The surface this nanobody covers is mostly helical, with a few loop residues, and it mixes hydrophobic side chains with small polar and acidic ones. It belongs to an HPt domain-containing protein from Clostridiaceae.

The target sequence is: METVSCRYDIEGLAKDMEVDLTTISTLYSEYFLEMKENIYKSETLCAKEDYASLERIIHNIKGTSISLNIKDIYYTSLSLDNQLKNNKCEQATCGINTINELFNEAEKDIKEFFHQNGIEL

The starting nanobody is: QVQLQESGGGLVQPGGSLRLSCAASGDISNSIYNGWYRQSPGKQRELVATIRIGGYTYHVYSVKGRFTISRENAKNAWYLQMNSLKPEDTGVYYCHALYKGKGASWGQGTQVTVSS

Here is the predicted structure of the unmutated complex.
Amino acid sequence: METVSCRYDIEGLAKDMEVDLTTISTLYSEYFLEMKENIYKSETLCAKEDYASLERIIHNIKGTSISLNIKDIYYTSLSLDNQLKNNKCEQATCGINTINELFNEAEKDIKEFFHQNGIEL
Amino acid sequence: QVQLQESGGGLVQPGGSLRLSCAASGDISNSIYNGWYRQSPGKQRELVATIRIGGYTYHVYSVKGRFTISRENAKNAWYLQMNSLKPEDTGVYYCHALYKGKGASWGQGTQVTVSS
Repeated sequence: METVSCRYDIEGLAKDMEVDLTTISTLYSEYFLEMKENIYKSETLCAKEDYASLERIIHNIKGTSISLNIKDIYYTSLSLDNQLKNNKCEQATCGINTINELFNEAEKDIKEFFHQNGIEL
Repeated sequence: QVQLQESGGGLVQPGGSLRLSCAASGDISNSIYNGWYRQSPGKQRELVATIRIGGYTYHVYSVKGRFTISRENAKNAWYLQMNSLKPEDTGVYYCHALYKGKGASWGQGTQVTVSS
């Protein structure tokens, strides 16, 4: 089977953590569930203009994404978190939409990486 | 390199409780993950729970609702509260940390035995 390059350094994280791919896959599987919930909550909070609660969700997305080497979501959420902390909330819908688009692509790429390594998420 | 030492293991009857502690020799405020793993006889080491910056926790399904991971940065320590223990929880429990730029550190392990 031809190897498809994953844009995220999953193998480097597993090496750094000194765990196998099966173990680290459980962290990515939990991340997918959490992200789906957090993106839905973010959209709801943004529609309610509850930017304080939204900032807390975006802050969590930022932390969980960098901990799994998902750098594109990390940098997007870092930017949005900083805007929310400074009461610059006009870009929130755009930022949430960008995070959602990046997450859909990340989920696809990460699941394919694990599938090629014999692990189904 | 940060050194880790577990404590709190022991022998307990089914339904009992134990609290594991992991003491780190250095500052844990920069750790990406702090966690607990266990190794049952004849099996590979498996993840039990993790906690990361921001207080986000993850517990594997088999321990959800029974075990709780927590972290005290001021004491350079994290914990695993284990309630409603079952014989299948028997094993050697290792604390683990991943530090930005420094890689992983592991404790030497503490035995937990759940037996009548």

Every structure here is predicted, and every verdict on binding is inferred from those predictions, with nothing measured. Residues are numbered sequentially along each chain, without an antibody numbering scheme. Substitutions are always in the binder, and each design is built on and compared with the reference, the best design so far.

What does Tyr33Phe do in CDR1? It is expected to enhance affinity, and becomes the reference. The ring still lies against the target's Met17, Leu27 and Ser67, though the hydrogen bond to the Ser67 backbone is gone. This largely greasy site may suit a ring with no hydroxyl to bury.

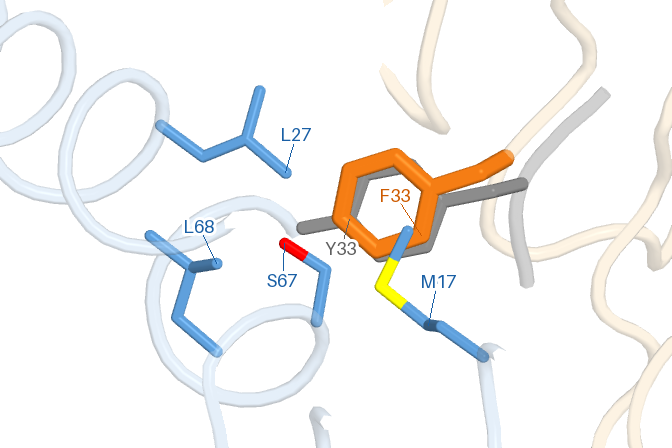
Tyr33Phe beside the target's Met17, Leu27 and Ser67, with the old side chain gray, the new one orange and target residues blue. In every panel, a dashed line is a polar contact in that particular model; some don't hold up in repeat predictions, and the text doesn't count them.

How about Tyr58Val in CDR2 with Lys102Arg in CDR3? This is a better predicted binder, and both are kept. Valine gives up the target's Thr26 but still meets Leu27 and Glu30, while neither residue at 102 holds a lasting contact. Binder His96 now rests against the target's Met17. The contacts do not reveal which substitution helps.

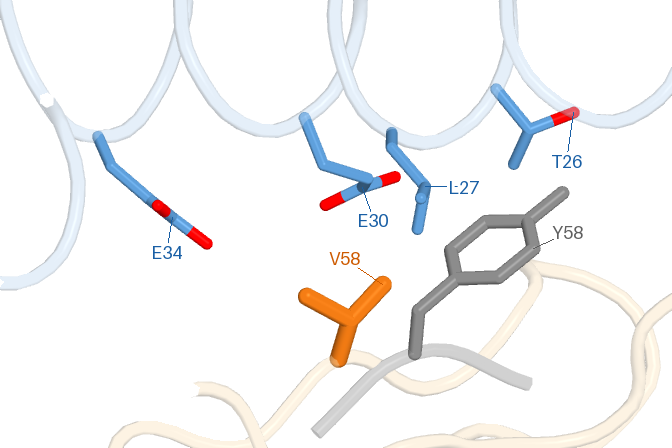
Tyr58Val near the target's Thr26, Leu27 and Glu30.

Suppose we pair Phe33Leu with Ala104Lys in CDR3? The model finds binding far less likely. Lysine forms a salt bridge with the target's Asp16 but loses alanine's contacts with Met17 and Glu18. Leucine reaches only Met17, leaving Leu27 and Ser67. The new charge pair apparently cannot repay the lost packing.

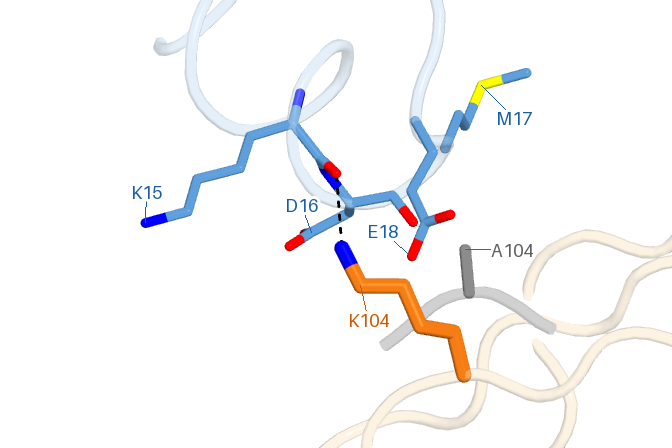
Ala104Lys beside the target's Asp16, Met17 and Glu18.

What follows from Arg52Phe and Tyr56Met in CDR2, with Lys100Leu in CDR3? Predicted affinity rises, and all three join the reference. Phe52 forfeits arginine's salt bridge to the target's Glu34 but adds Leu27 and Leu68 to its contacts with Thr64 and Ser67. Met56 extends from Thr64 to Glu30, Tyr31 and Glu34, and Leu100 finds Ile66. Broader nonpolar contact plausibly explains the shared gain.

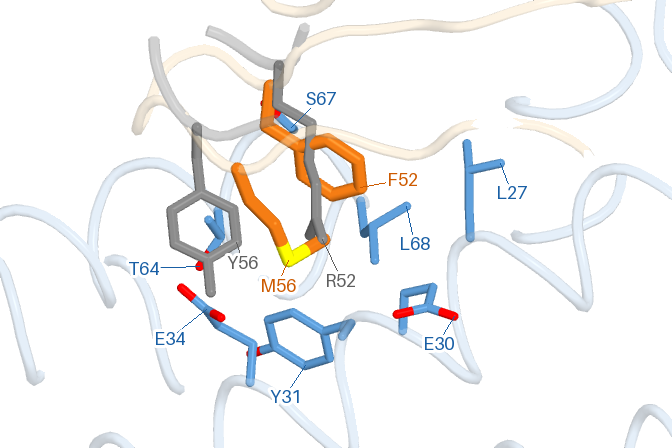
Arg52Phe and Tyr56Met among the target's Leu27, Glu30, Glu34, Thr64 and Leu68.

Where do Phe33Tyr and, in CDR2, Thr50Ser take us? To a poorer predicted binder. Tyrosine keeps the target's Met17 and Leu27 but loses phenylalanine's contacts with Leu13 and Ser67, and serine only grazes Leu27, where threonine sat snugly. This fits the earlier preference for phenylalanine, though either substitution could contribute.

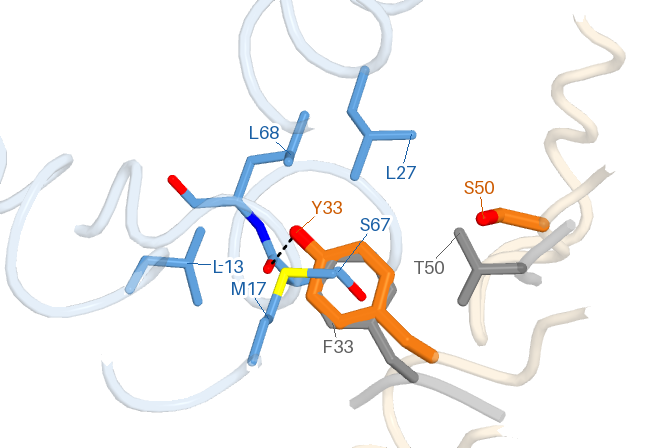
Phe33Tyr with the target's Leu13, Met17, Leu27 and Ser67, alongside Thr50Ser.

And Leu98Met alone, in CDR3? Expected affinity is essentially unchanged, so the reference stays. Methionine adds the target's Met17 to leucine's contact with Asp16. Meanwhile binder Phe33 loses the target's Leu13 and binder Trp106 its hydrogen bond to Glu18, so gains and losses may cancel.

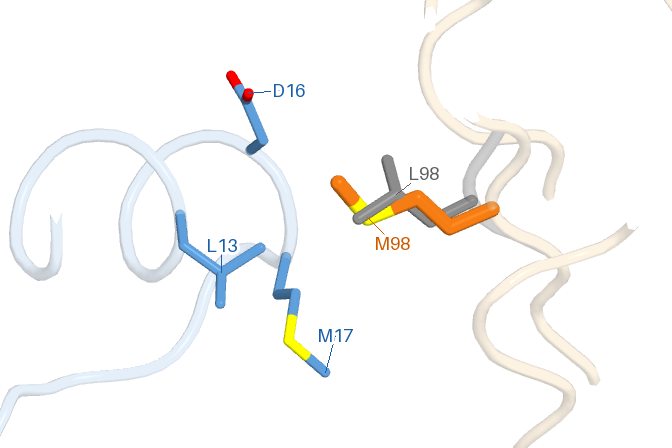
Leu98Met near the target's Asp16 and Met17.

What if Thr50Ser comes with Gly55Leu, also in CDR2? The pair is expected to reduce affinity sharply. Serine again slackens contact with the target's Leu27, and the salt bridge from binder Lys64 to target Glu30 disappears. Position 55 has no stable contact either way, but the loop may need glycine's flexibility there.

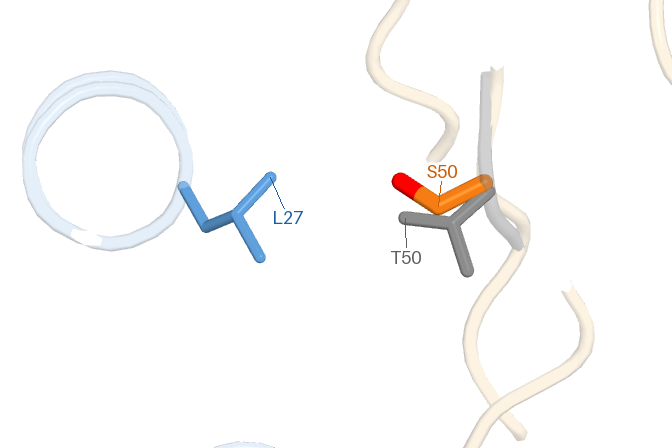
Thr50Ser beside the target's Leu27.

How does CDR2 respond to Ile53Ser and Gly54Gln? The result is a much poorer predicted binder. Isoleucine covered the target's Gly63 and made a backbone hydrogen bond to Ser67, whereas serine merely brushes Ser67. Glutamine reaches Gly63, which glycine only skimmed, but binder Phe33 loses the target's Leu13 and Leu27, suggesting a wider loosening.

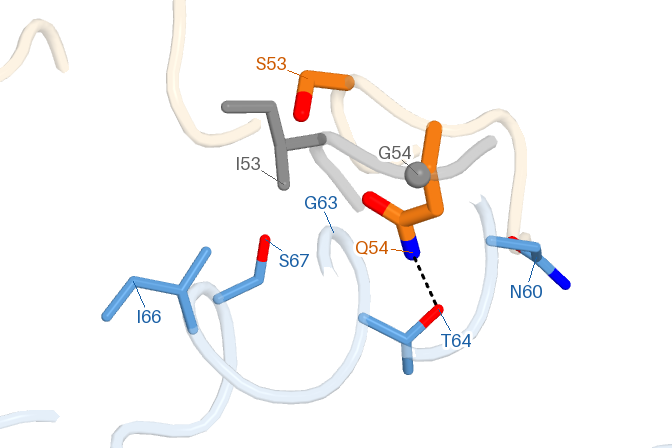
Ile53Ser and Gly54Gln facing the target's Asn60, Gly63 and Ser67.

Does it matter if we make Ile32Leu in CDR1 and Ile53Leu in CDR2? By the model, binding becomes more likely, and both carry forward. Leu32 adds the target's Ile66 to its contact with Ser67, Leu53 still covers Gly63, and both retain backbone hydrogen bonds to Ser67. Moving the branch point outward may fit this helix better.

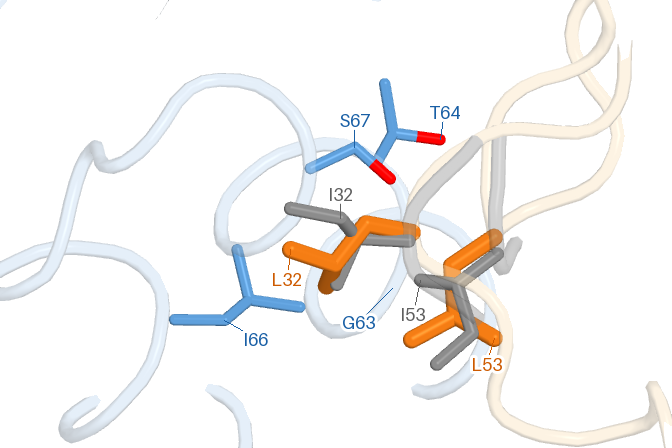
Ile32Leu and Ile53Leu against the target's Gly63, Ile66 and Ser67.

What about Phe33Ile with Val58Phe? They are expected to reduce affinity. Isoleucine holds the target's Met17 and Ser67 but misses Leu13 and Leu27. Phe58 adds Thr26 to valine's contacts, much like the earlier tyrosine, yet that seems not to offset losing the ring at 33.

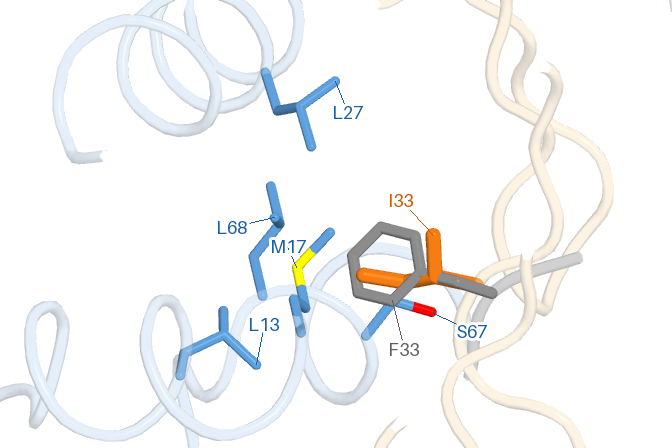
Phe33Ile among the target's Leu13, Met17, Leu27 and Ser67.

What would Leu32Tyr and Leu53Pro do together? Predicted affinity falls steeply. Tyr32 stays with the target's Ser67 but leaves Ile66. Pro53 hardly reaches Gly63 and loses the backbone hydrogen bond to Ser67, perhaps because proline has no amide hydrogen and constrains the loop.

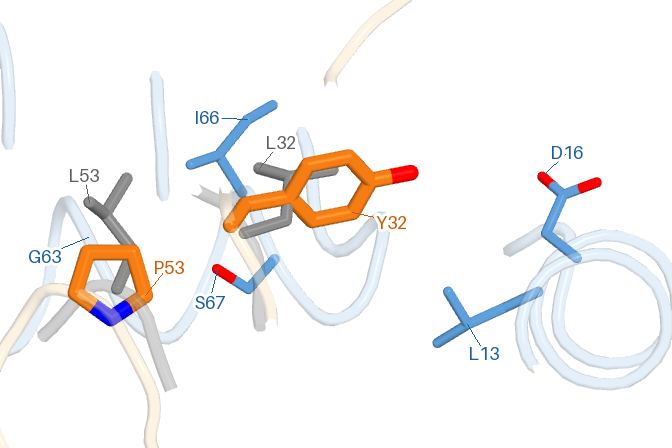
Leu32Tyr and Leu53Pro near the target's Gly63, Ile66 and Ser67.

And Leu32Tyr by itself? This is a poorer predicted binder, though less severely so, which implies that proline added to the previous loss. Tyrosine keeps leucine's contacts with the target's Ile66 and Ser67, hydrogen bond included, so the contacts leave the decline unexplained.

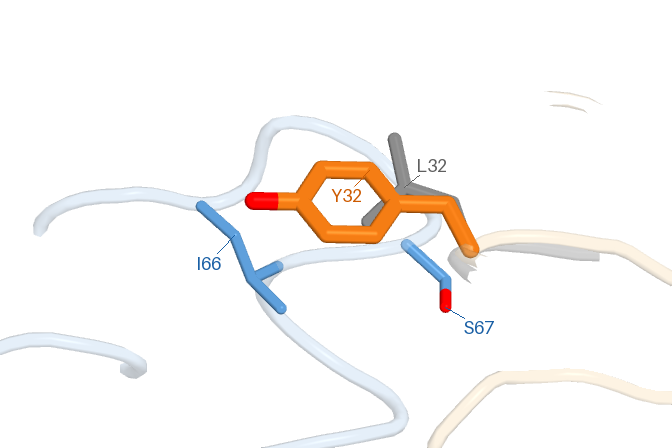
Leu32Tyr beside the target's Ile66 and Ser67.

How do Leu32Trp, Leu53Trp and Leu98Tyr fare? The model makes this design less likely to bind. Trp32 keeps leucine's contacts, Trp53 adds the target's Ile66, and Tyr98 adds Leu13 and Met17. However, binder Tyr37 loses its hydrogen bond to the target's Met17 backbone, and binder Arg45 its salt bridge to Glu18. The added bulk may unsettle these framework contacts.

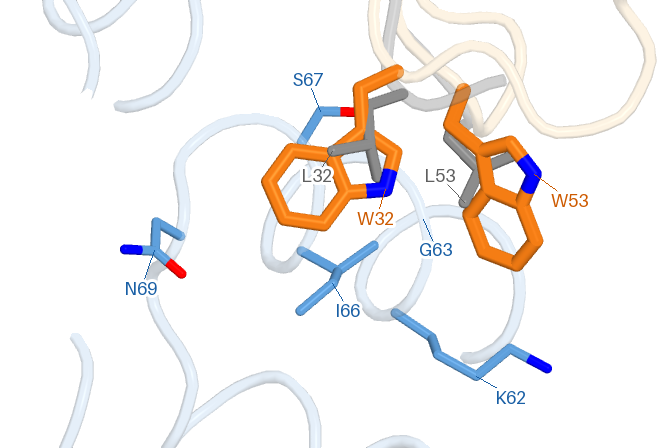
Leu32Trp and Leu53Trp by the target's Gly63, Ile66 and Ser67.

What comes of Gly54Ser in CDR2 and Gly103Ser in CDR3? They are expected to enhance affinity, giving a new reference. Where glycine only skimmed the target's Asn60, Gly63 and Thr64, Ser54 nestles against them and hydrogen bonds to Thr64. Position 103 still has no lasting contact, but neighboring Arg102 now meets the target's Leu13 and hydrogen bonds to the Gly12 backbone. Either serine could therefore contribute.

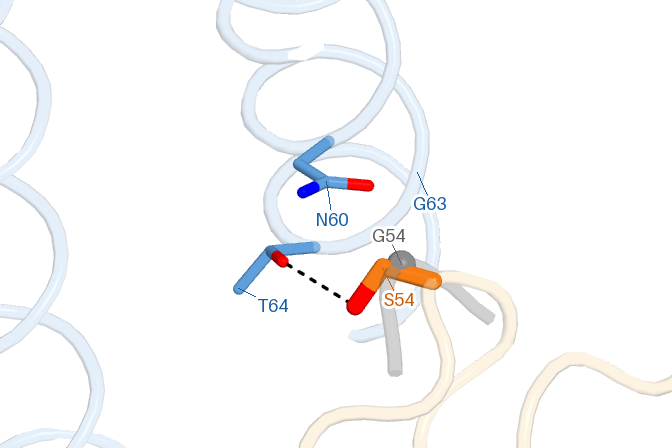
Gly54Ser with the target's Asn60, Gly63 and Thr64.

What happens with Leu53Thr and Met56His? Binding is far less likely, by the model. Threonine keeps the backbone hydrogen bond to the target's Ser67 but uncovers Gly63, and histidine gains a hydrogen bond to Glu34 while losing Glu30. Again, a new polar interaction seems a poor trade for packing.

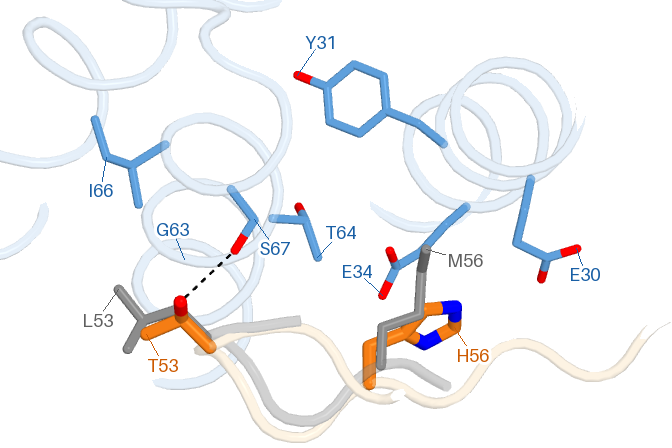
Leu53Thr and Met56His near the target's Glu30, Glu34, Gly63 and Ser67.

Now what of Leu32Phe with Leu53Phe? We get a much poorer predicted binder. Phe32 still meets the target's Ile66 and Ser67, and Phe53 reaches His59 as well as Gly63, but both positions lose their backbone hydrogen bonds to Ser67. The rings may hold the loops away from that residue.

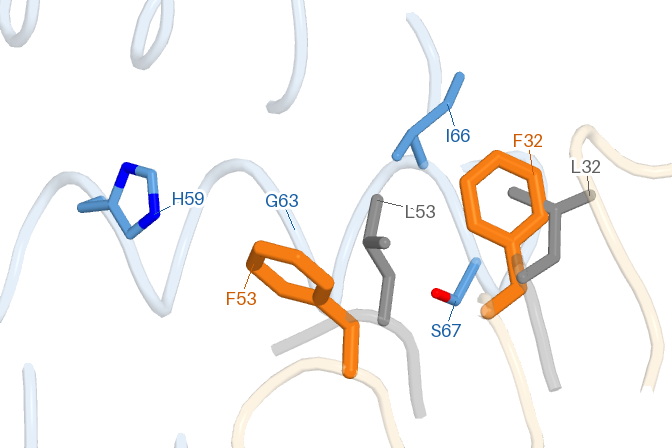
Leu32Phe and Leu53Phe beside the target's His59, Gly63, Ile66 and Ser67.

Suppose Phe33Ile and Val58Phe are joined by Leu100Pro? A large drop in affinity is expected. Ile33 retains only the target's Met17, Phe58 again adds Thr26, and proline loses leucine's faint touch on Ile66. Proline may distort CDR3, but the reference has changed since the pair was tried, so its share is uncertain.

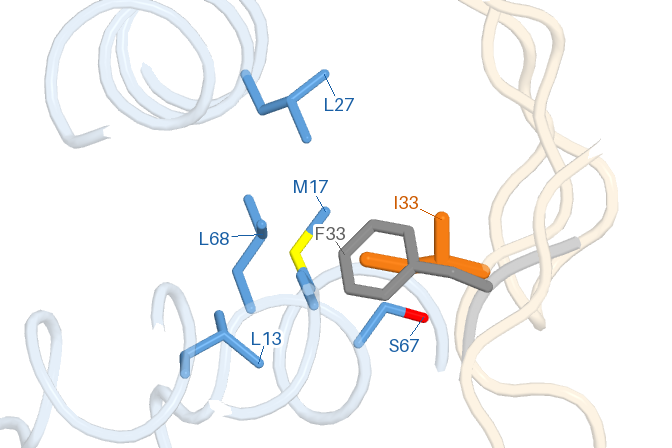
Phe33Ile amid the target's Leu13, Met17, Leu27 and Ser67.

What do Phe52Ser, Leu53Ser and Met56Asn do to CDR2? They make binding far less likely in the model. The serines give up the target's Gly63, Thr64, Ser67 and Leu68, and asparagine only brushes Glu34 and Thr64. The whole nanobody shifts position, probably because these short polar side chains cannot anchor the loop.

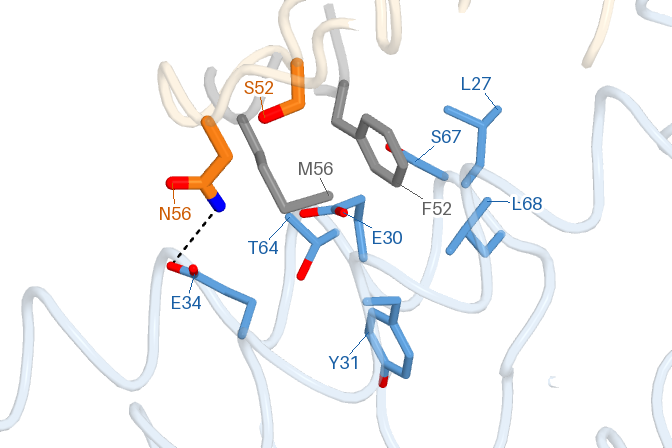
Phe52Ser and Met56Asn near the target's Glu34, Thr64, Ser67 and Leu68.

And Phe33Ser with Phe52Ala? Expected affinity declines. Serine scarcely reaches the target's Met17 and alanine scarcely reaches Ser67, leaving Leu13 and Leu68 without the rings that covered them. Lost hydrophobic packing is the likely cause, though the contacts do not explain why the penalty is not larger.

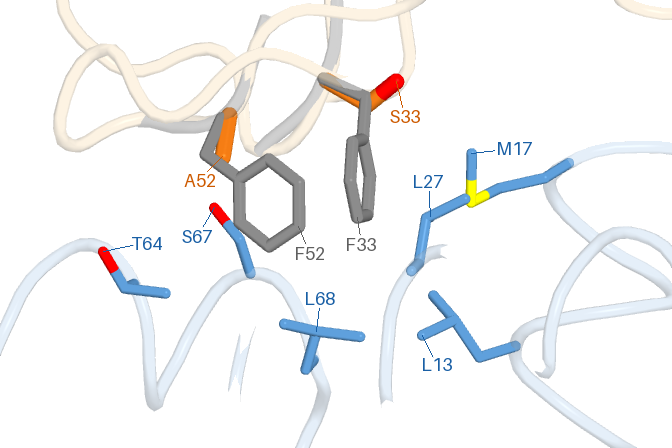
Phe33Ser and Phe52Ala among the target's Leu13, Met17, Ser67 and Leu68.

The best design overall is the reference that gained Gly54Ser and Gly103Ser. It is a far better predicted binder than the start, with a confidently modelled interface.

Its sequence is: QVQLQESGGGLVQPGGSLRLSCAASGDISNSLFNGWYRQSPGKQRELVATIFLSGMTVHVYSVKGRFTISRENAKNAWYLQMNSLKPEDTGVYYCHALYLGRSASWGQGTQVTVSS

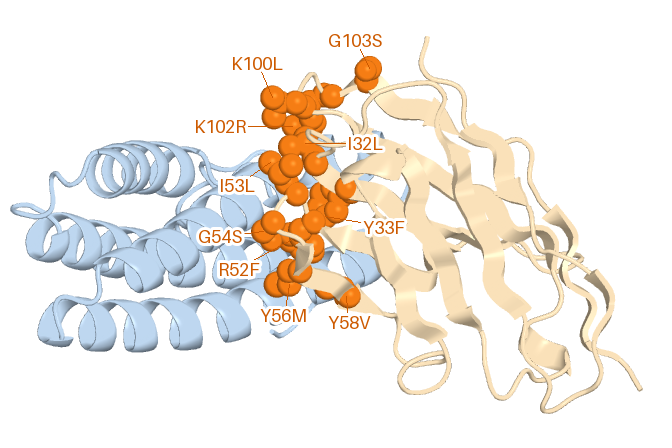
The final complex, with the target pale blue, the binder pale orange and side chains that differ from the start as orange spheres.

So what does this target want? The predictions favor phenylalanines at binder positions 33 and 52, which between them cover the target's Leu13, Met17, Leu27, Ser67 and Leu68. They favor leucines at 32 and 53, lying over the target's Ile66 and Gly63 with their backbones hydrogen bonded to Ser67. In the rest of CDR2, they favor Thr50 and Val58 beside the target's Leu27, a small hydrogen-bonding Ser54 at Thr64, and a flexible Met56 along Glu30 and Glu34. Around this core, binder Arg102, Arg45 and Lys64 pair with the target's Asp16, Glu18 and Glu30, respectively, and framework Tyr37 and Trp106 add hydrogen bonds.

The predictions disfavor shrinking or hydroxylating the ring at 33, aromatics at 32 or 53, proline or small polar residues at 53, and giving up packing for a new salt bridge or hydrogen bond. Most of these preferences come from combined substitutions, so the overall pattern is firmer than the case for any single residue.